Substitutions in an Antibody Against a HicB Family Antitoxin

The target was a HicB family antitoxin from a type II toxin-antitoxin system of Gammaproteobacteria; the sequence used may represent a single domain. Its binding site consisted of several strands and the helices and loops around them.

Target sequence: MYFSVGIETPNDDTEAYSLVVPALCIGSYRCYSAADTENDIAAMATEAIQLMLETMKEDGFPVAELRDSGKLTYRQLADYQDCDNWLLLHVDVSAFMN

Starting antibody Fv: VH: QVQLVQSGAEVKKPGSSVKVSCKASGGSINESLVSWVRQAPGQGLEWMGWIVPSSDIANYAQKFQGRVIITADESSNTAYMELNSLKSEDTAVYYCAKVMEPTEAGDTYSSGLPLAIWGQGTMVTVSS VL: DIVLTQTPLSLPVSLGDQASISCRSSQSLKDLNGNNQLHWYLQKPGQSPKLLIYKASNRASGVPDRFSGSGSGTDFTLKISRVEAEDLGVYFCSQDLDDDNITFGAGTKLELK

Structure prediction before any mutation:
């Protein structure tokens, strides 16, 4: 599944990149992460996505019905206006189906 | 393995529209990213846009914005590219292509859009 | 737009030669993951393009090890250690650093002398 990952760049090198996955911020679920460097962003986002999907599966949430609305939609929402960059990330979700 | 089979060659008049189909077999396109690329005779490759059918996400190259519509039908496992207001310069072979899956590289995730599986191409000729 | 400049545009070879093709980008292709988002395709006459190398240096499935990719940032190279007849055709580099601004190089034709 493709996920849009919103990225907030730190103000200085003592702060981490803030990451959000809007497709997994539904109902009571919230999917946030952080990365110390640019090179860690995809790995940290993937780990957060996988942990959230595992939780959703254990809760009986229908993971197969998840949809990502794309960065052009999310950029217009107040919750994501602090994101200054977006990553389109392809994650294998086959283990979380069924 | 997923295969992409495109609709047949078309001859169109200037000002008309064309809709090219791209049917997947051996797997679903719903979780895939399907890209459309064209090649004018004797020319290079030009990206037009892509779609993720399961998420209704579509992006278009700025050159084609307002003339191209990329859609998908989950029930028929088919992506479509429609190009409107055809000109003679639109004479080309139109390809659909699927982005490489992360599992094909032995990974659980990937970024980037390398096009691993290509359709056979659809020749569209625009002449008066 | 990111411009990819391929050199040479035509590369005449004999079978068994080593071949080297360059792709230069107008800006760095290193993404937020540290990956170089540059890919190489081969288009044989009358065929669809085929992915050879992804992310600068990774061979796609079924691609012989005589093909290798290298480079980082703005300068990239595709090498063929021993050209075979099946390697003849047009080689394209492509970048997808941004998912909404994908571009291709003009191509390099690998042909017999």
């Amino acid at each position: 599944m493709y996920f849009s990952v919103g990225i907030e760049t730190p103000n200085d090198d003592t702060e981490a990149y803030s990451l959000v996955v809007p497709a997994l911020c539904i109902g009571s679920y919230r999917c946030y992460s952080a990365a110390d460097t640019e090179n860690d962003i995809a790995a940290m986002a993937t780990e957060a996505i996988q942990l959230m999907l595992e939780t959703m599966k254990e809760d009986g949430f229908p993971v197969a019905e998840l949809r990502d609305s794309g960065k052009l939609t999310y950029r217009q929402l107040a919750d994501y206006q602090d994101c200054d960059n977006w990553l389109l990330l392809h994650v294998d979700v086959s283990a979380f189906m069924n | 393995q997923v295969q992409l089979v495109q609709s047949g060659a078309e001859v169109k008049k200037p000002g008309s529209s064309v809709k090219v189909s791209c049917k997947a077999s051996g797997g679903s396109i719903n979780e895939s990213l399907v890209s459309w690329v064209r090649q004018a005779p004797g020319q290079g490759l030009e990206w037009m846009g892509w779609i993720v059918p399961s998420s209704d996400i579509a992006n278009y190259a700025q050159k084609f914005q307002g003339r191209v519509i990329i859609t998908a039908d989950e029930s028929s496992n088919t992506a479509y590219m429609e190009l409107n207001s055809l000109k003679s310069e639109d004479t080309a072979v139109y390809y659909c292509a699927k982005v490489m899956e992360p599992t094909e590289a032995g990974d659980t995730y990937s970024s980037g859009l390398p096009l691993a599986i290509w359709g056979q191409g659809t020749m569209v000729t625009v002449s008066s | 737009d990111i411009v990819l400049t391929q050199t040479p545009l035509s590369l005449p070879v004999s079978l068994g030669d080593q071949a080297s093709i360059s792709c230069r980008s107008s800006q760095s292709l290193k993404d937020l993951n540290g990956n170089n988002q540059l890919h190489w395709y081969l288009q044989k006459p009358g065929q669809s393009p085929k992915l050879l190398i992804y992310k600068a240096s990774n061979r796609a499935s079924g691609v012989p090890d005589r093909f290798s990719g290298s480079g980082s940032g703005t300068d990239f190279t595709l090498k063929i250690s021993r050209v075979e007849a099946e390697d003849l055709g047009v080689y394209f580099c492509s970048q997808d650093l941004d998912d909404d601004n994908i571009t291709f190089g003009a191509g390099t034709k690998l042909e017999l002398k």

Residues are numbered sequentially along each chain, not by an antibody numbering scheme. The site included target Y2 near the N terminus, a helical stretch from E38 to Q50, the segment from L66 to L72, and a strand from N85 to V91 followed by D92. All structures were computed, and effects on binding were estimated from them rather than measured. Each variant was made from, and compared with, the best design so far, called the baseline.

The first substitution was heavy-chain T108P, in CDR-H3, where the threonine backbone hydrogen-bonded to the backbone of target D92. Against the baseline, predicted binding was weaker. The variant could not be placed reliably on the target, so its contacts were unknown. Proline lacks an amide hydrogen and restricts the backbone, and either property could have disturbed this pairing.

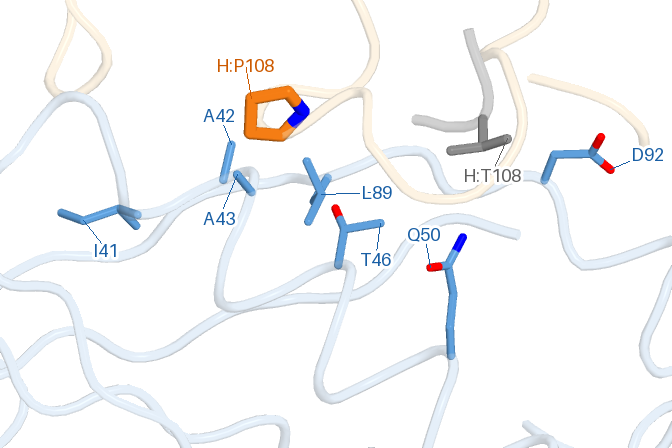
Heavy-chain T108P is overlaid on the earlier pose near target T46, Q50 and D92, with the old side chain gray, the new one orange and target residues blue. Each close-up shows one of several predicted models, with close polar atoms joined by dashes; some don't hold up in repeat predictions, and the text doesn't count them.

Heavy-chain Y109D replaced the neighboring tyrosine, which lay against target A42, A43, T46 and V91. Computed affinity worsened, and no dependable binding geometry emerged. A short, charged aspartate was probably a poor replacement for an aromatic ring on this largely nonpolar patch.

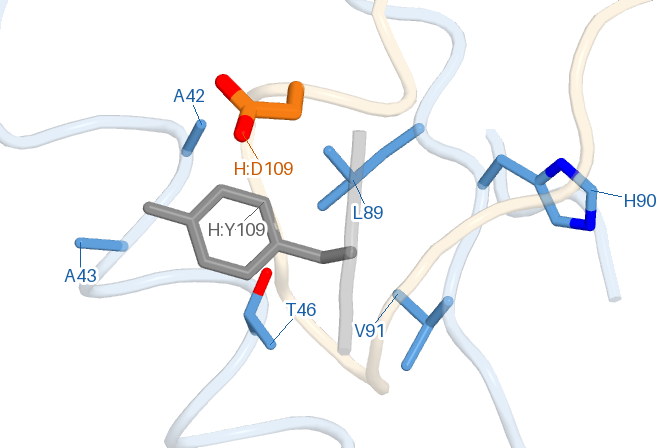
Heavy-chain Y109D is overlaid on the earlier pose beside target A42, A43, T46 and V91.

Heavy-chain V99I enlarged a CDR-H3 residue that only grazed target Y2. Taken alone, this substitution was expected to make binding less tight. The model gave no trustworthy arrangement of the complex, and so faint an original contact did not explain the loss.

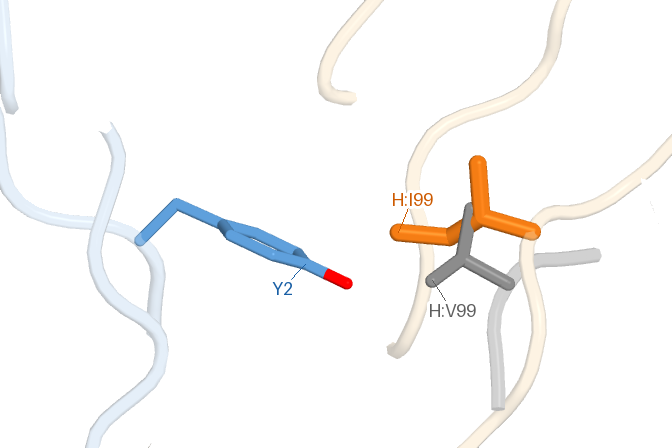
Heavy-chain V99I is shown with target Y2.

The next variant combined heavy-chain L33I/S54I/Y109R/S110K. In the baseline, L33 touched target Y2, S54 had a backbone hydrogen bond to target R67, Y109 covered the patch around target A42, and S110 paired backbone to backbone with target H90. The variant was predicted to bind less strongly, and its position on the target was uncertain. Placing a charge at heavy-chain 109 may again have been costly, but no single substitution could be blamed.

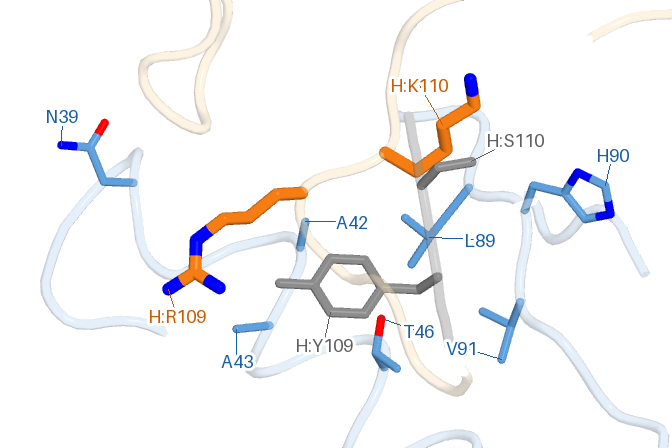
Heavy-chain Y109R/S110K is overlaid on the earlier pose near target A42, T46, H90 and V91.

Heavy-chain P102G removed a CDR-H3 proline that rested on target H90. Relative to the baseline, modelled binding was weaker. No reliable complex was obtained, but glycine would be expected both to give up the ring's contact and to loosen the loop.

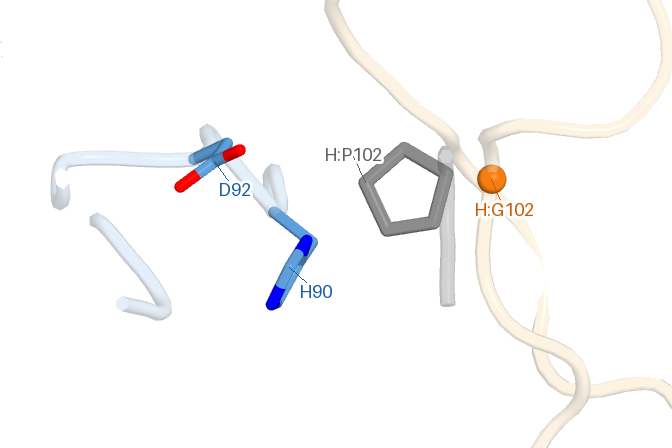
Heavy-chain P102G is shown with target H90 and D92.

Heavy-chain I57M altered a CDR-H2 residue in contact with target D68 and G70. Predicted affinity improved, and the variant became the baseline. Methionine kept both contacts and also reached target Y2, S69 and L88, suggesting that a longer, unbranched side chain followed this surface better. CDR-H3 contacts changed as well: heavy-chain Y109 exchanged target V91 for L89, while heavy-chain E101 and T108 lost their hydrogen bonds to target H90 and D92, respectively.

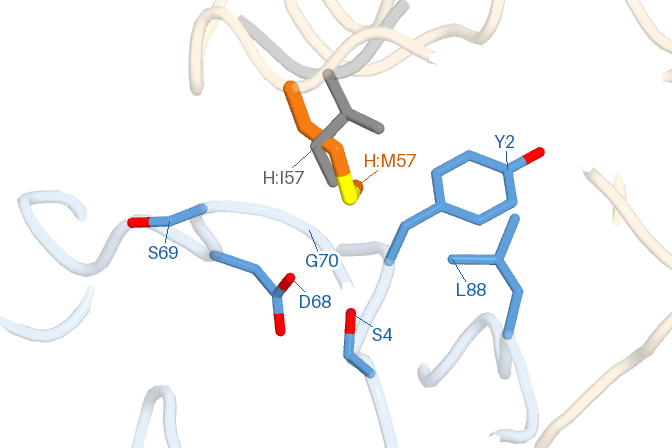
Heavy-chain I57M is shown among target Y2, D68, S69, G70 and L88.

Heavy-chain S55D changed a nearby serine, which in the new baseline lay against target R67. On its own, it was expected to leave binding about as tight as before, and it was not retained. Aspartate touched the same arginine without forming a salt bridge, so the opposite charges apparently brought no net benefit.

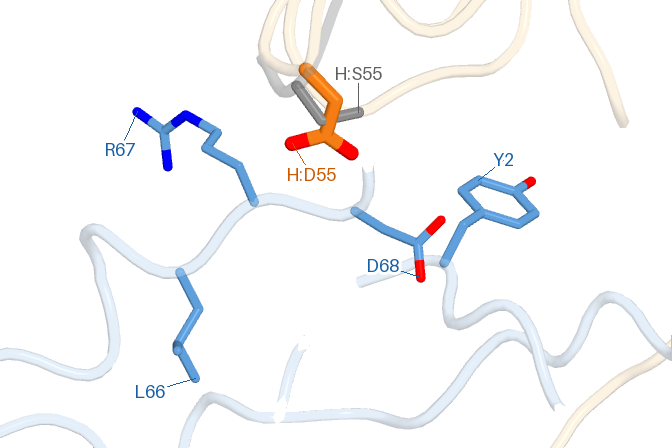
Heavy-chain S55D is shown near target L66, R67 and D68.

Heavy-chain S55D/E101T/L113F was then combined with light-chain L32F. Beforehand, heavy-chain S55 touched target R67, heavy-chain E101 had no steady partner, and heavy-chain L113 just brushed target L88; light-chain L32, in CDR-L1, contacted target E38 and I41. The variant was predicted to bind far more strongly, and all four substitutions entered the baseline.

Heavy-chain D55 now contacted target R67 and D68 and hydrogen-bonded to the D68 backbone. Heavy-chain T101 met target H90, and heavy-chain F113 settled against target L88. Light-chain F32 nestled among target I7, E38, I41, N85 and L87, its backbone bonding to that of target A42. Hydrogen bonds also appeared from heavy-chain L33 to target Y2 and from heavy-chain T103 and T108 to target D92, although heavy-chain M57 and Y109 lost touch with target L88 and L89, respectively. The phenylalanines plausibly covered nonpolar surface more fully than the leucines had, but the gain could be assigned only to the combination.

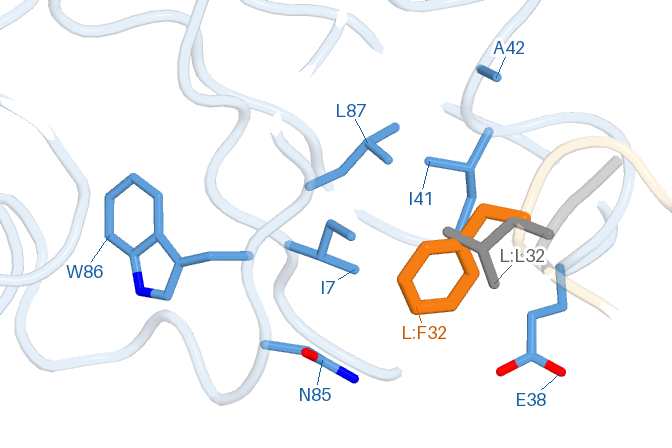
Light-chain L32F is shown among target I7, E38, I41, N85 and L87.

Another variant joined heavy-chain E31Y/T108R to light-chain F32Y/N33V. Heavy-chain E31 had scarcely reached target H90, and heavy-chain T108 had paired with the target D92 backbone. Light-chain F32 had occupied the hollow around target I41, with light-chain N33 against target A42. Compared with the baseline, computed binding was far weaker.

Heavy-chain Y31 found target M1 and M97, but heavy-chain R108 lost the backbone bond and only skimmed target T46 and Q50. Light-chain Y32 hydrogen-bonded to target N85 while losing target L87 and the bond to A42; light-chain V33 still touched that alanine. The hydrogen bonds of heavy-chain L33 and T103 also disappeared. Lost hydrogen bonding and a hydroxyl in a partly nonpolar hollow were both possible causes, and they could not be separated.

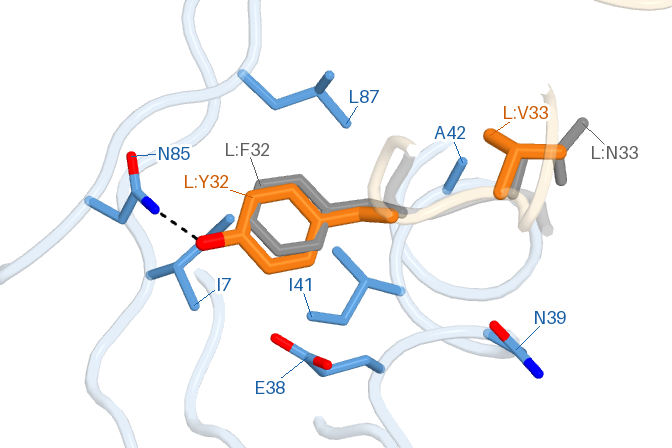
Light-chain F32Y/N33V is shown with target I41, A42, N85 and L87.

Light-chain F32T removed the ring that spanned target I7, E38, I41, N85 and L87. Predicted affinity fell sharply. Threonine retained only target I41, and heavy-chain L33 lost its backbone hydrogen bond to target Y2. A small polar side chain seemed unable to bridge the helix and strands as phenylalanine had.

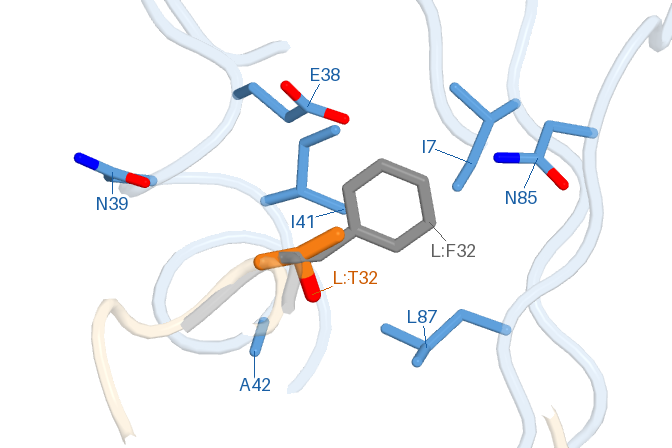
Light-chain F32T is shown among target I7, E38, I41, N85 and L87.

Heavy-chain S111V replaced a CDR-H3 serine in marginal contact with target L87, L88 and L89. By itself, this substitution was expected to tighten binding, and it was carried forward. Valine made firm contact with target L87. Its methyl groups probably suited the leucine-rich strand better than a hydroxyl did, and its branching may have favored an extended backbone.

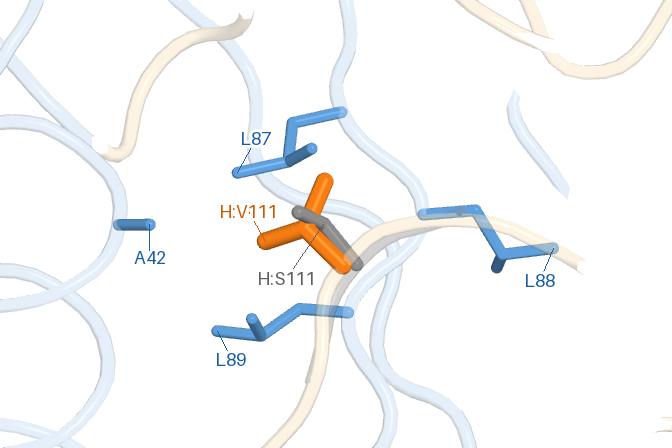
Heavy-chain S111V is shown beside target L87, L88 and L89.

Light-chain D99E lengthened a CDR-L3 residue that formed a salt bridge with target K71 and touched target L88. In the model, the variant bound less strongly than the baseline. Glutamate still contacted both residues, but the salt bridge was gone, as was a backbone hydrogen bond that the baseline now had between light-chain F32 and target I41. With charge unchanged, the extra methylene probably misplaced the carboxylate.

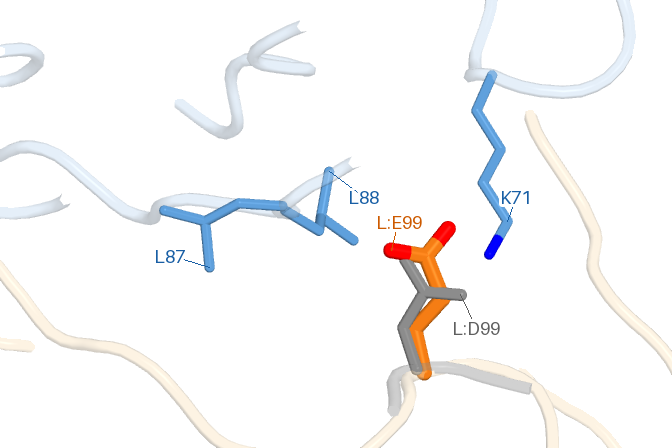
Light-chain D99E is shown with target K71, L87 and L88.

Heavy-chain D55W replaced the aspartate that lay against target R67 and D68 and bonded to the D68 backbone. Predicted binding was far weaker than for the baseline. Tryptophan spread across target M1, Y2, L66, R67 and D68 and hydrogen-bonded to the Y2 backbone. However, the bond to target D68 vanished, along with those from heavy-chain L33 to target Y2, heavy-chain S54 to target R67, and light-chain F32 to target I41. Since both serine and aspartate had been tolerated, bulk was the likely problem: the ring seemed to gain its contacts by displacing others.

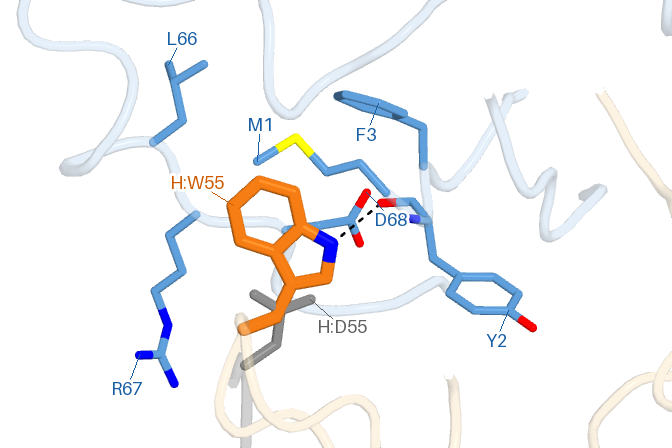
Heavy-chain D55W is shown among target M1, Y2, L66, R67 and D68.

Heavy-chain L33F altered the CDR-H1 leucine that rested on target Y2 and made a backbone hydrogen bond to it. Computed affinity worsened greatly, and the variant had no well-defined placement on the target. The larger, rigid ring may have crowded the space beside that tyrosine.

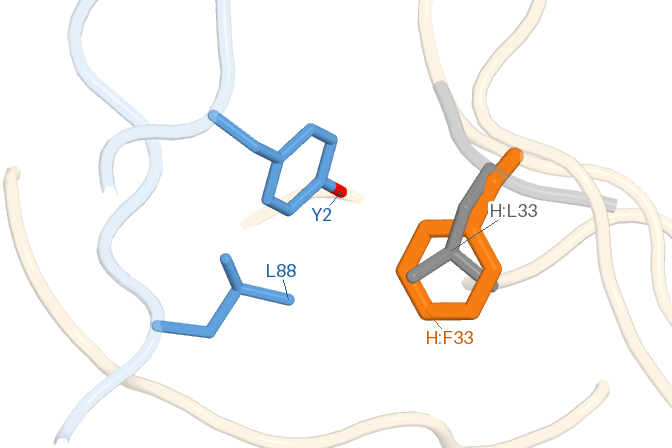
Heavy-chain L33F is shown with target Y2 and L88.

Heavy-chain S32D changed the adjacent serine, which only lightly touched target Y2 and H90. Taken alone, it was expected to make binding far less tight. Aspartate itself merely grazed target Y2, yet heavy-chain L33 lost its hydrogen bond to that residue, heavy-chain T101 lost target H90, and light-chain F32 lost its bond to target I41. The damage was probably indirect, with the added charge or size disturbing neighboring loops.

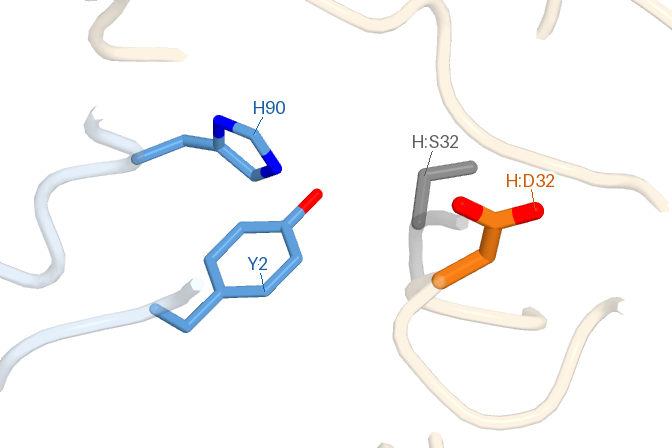
Heavy-chain S32D is shown with target Y2 and H90.

Light-chain G34L added a side chain to a CDR-L1 glycine that scarcely met target N39. The variant was predicted to bind less strongly than the baseline. Leucine did contact target N39, but the backbone of light-chain F32 traded its bonds to target I41 and A42 for bonding to N39, and light-chain D99 lost target L88. Glycine may have permitted a loop shape that leucine could not readily adopt.

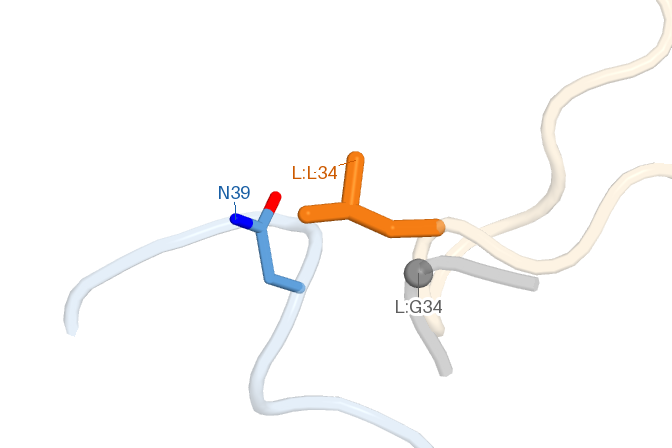
Light-chain G34L is shown beside target N39.

The best design overall carried heavy-chain S55D/I57M/E101T/S111V/L113F and light-chain L32F. It was predicted to bind far more strongly than the starting antibody, and its interface was modelled with confidence.

Final sequence: VH: QVQLVQSGAEVKKPGSSVKVSCKASGGSINESLVSWVRQAPGQGLEWMGWIVPSDDMANYAQKFQGRVIITADESSNTAYMELNSLKSEDTAVYYCAKVMTPTEAGDTYSVGFPLAIWGQGTMVTVSS VL: DIVLTQTPLSLPVSLGDQASISCRSSQSLKDFNGNNQLHWYLQKPGQSPKLLIYKASNRASGVPDRFSGSGSGTDFTLKISRVEAEDLGVYFCSQDLDDDNITFGAGTKLELK

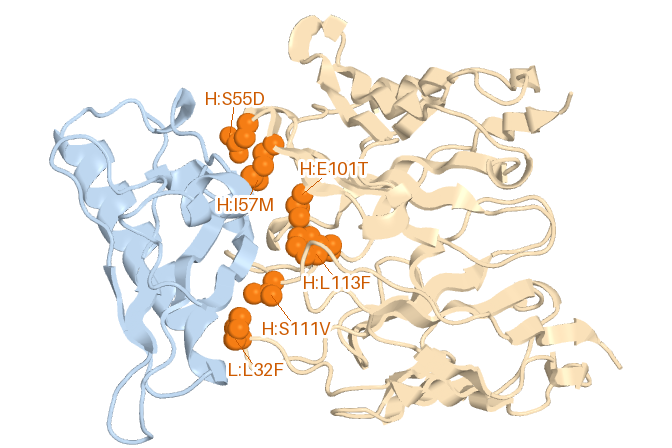
The final complex is shown with the target pale blue, the antibody pale orange and the side chains that differ from the start as orange spheres.

For this target, the predictions favored a CDR-H3 running along the target strand, with heavy-chain T108 and S110 paired to the backbones of target D92 and H90. Around that pairing they favored nonpolar contact: an aromatic ring at heavy-chain 109 against target A42, T46 and V91, proline at heavy-chain 102 against target H90, and valine at heavy-chain 111 against target L87. On the flanks, they preferred phenylalanine at light-chain 32 between target I41 and L87, leucine at heavy-chain 33 on target Y2, flexible methionine at heavy-chain 57 over target S69 and G70, and short, acidic aspartate at light-chain 99 opposite target K71. Heavy-chain D55, T101 and F113 were favored only as part of a combination.

The predictions disfavored proline at heavy-chain 108, glycine at heavy-chain 102, aspartate at heavy-chain 32 or 109, a small polar residue at light-chain 32, and larger side chains at heavy-chain 33, 55 and 99 or light-chain 34 and 99. Additional contact was most promising where it left the surrounding backbone hydrogen bonds largely intact.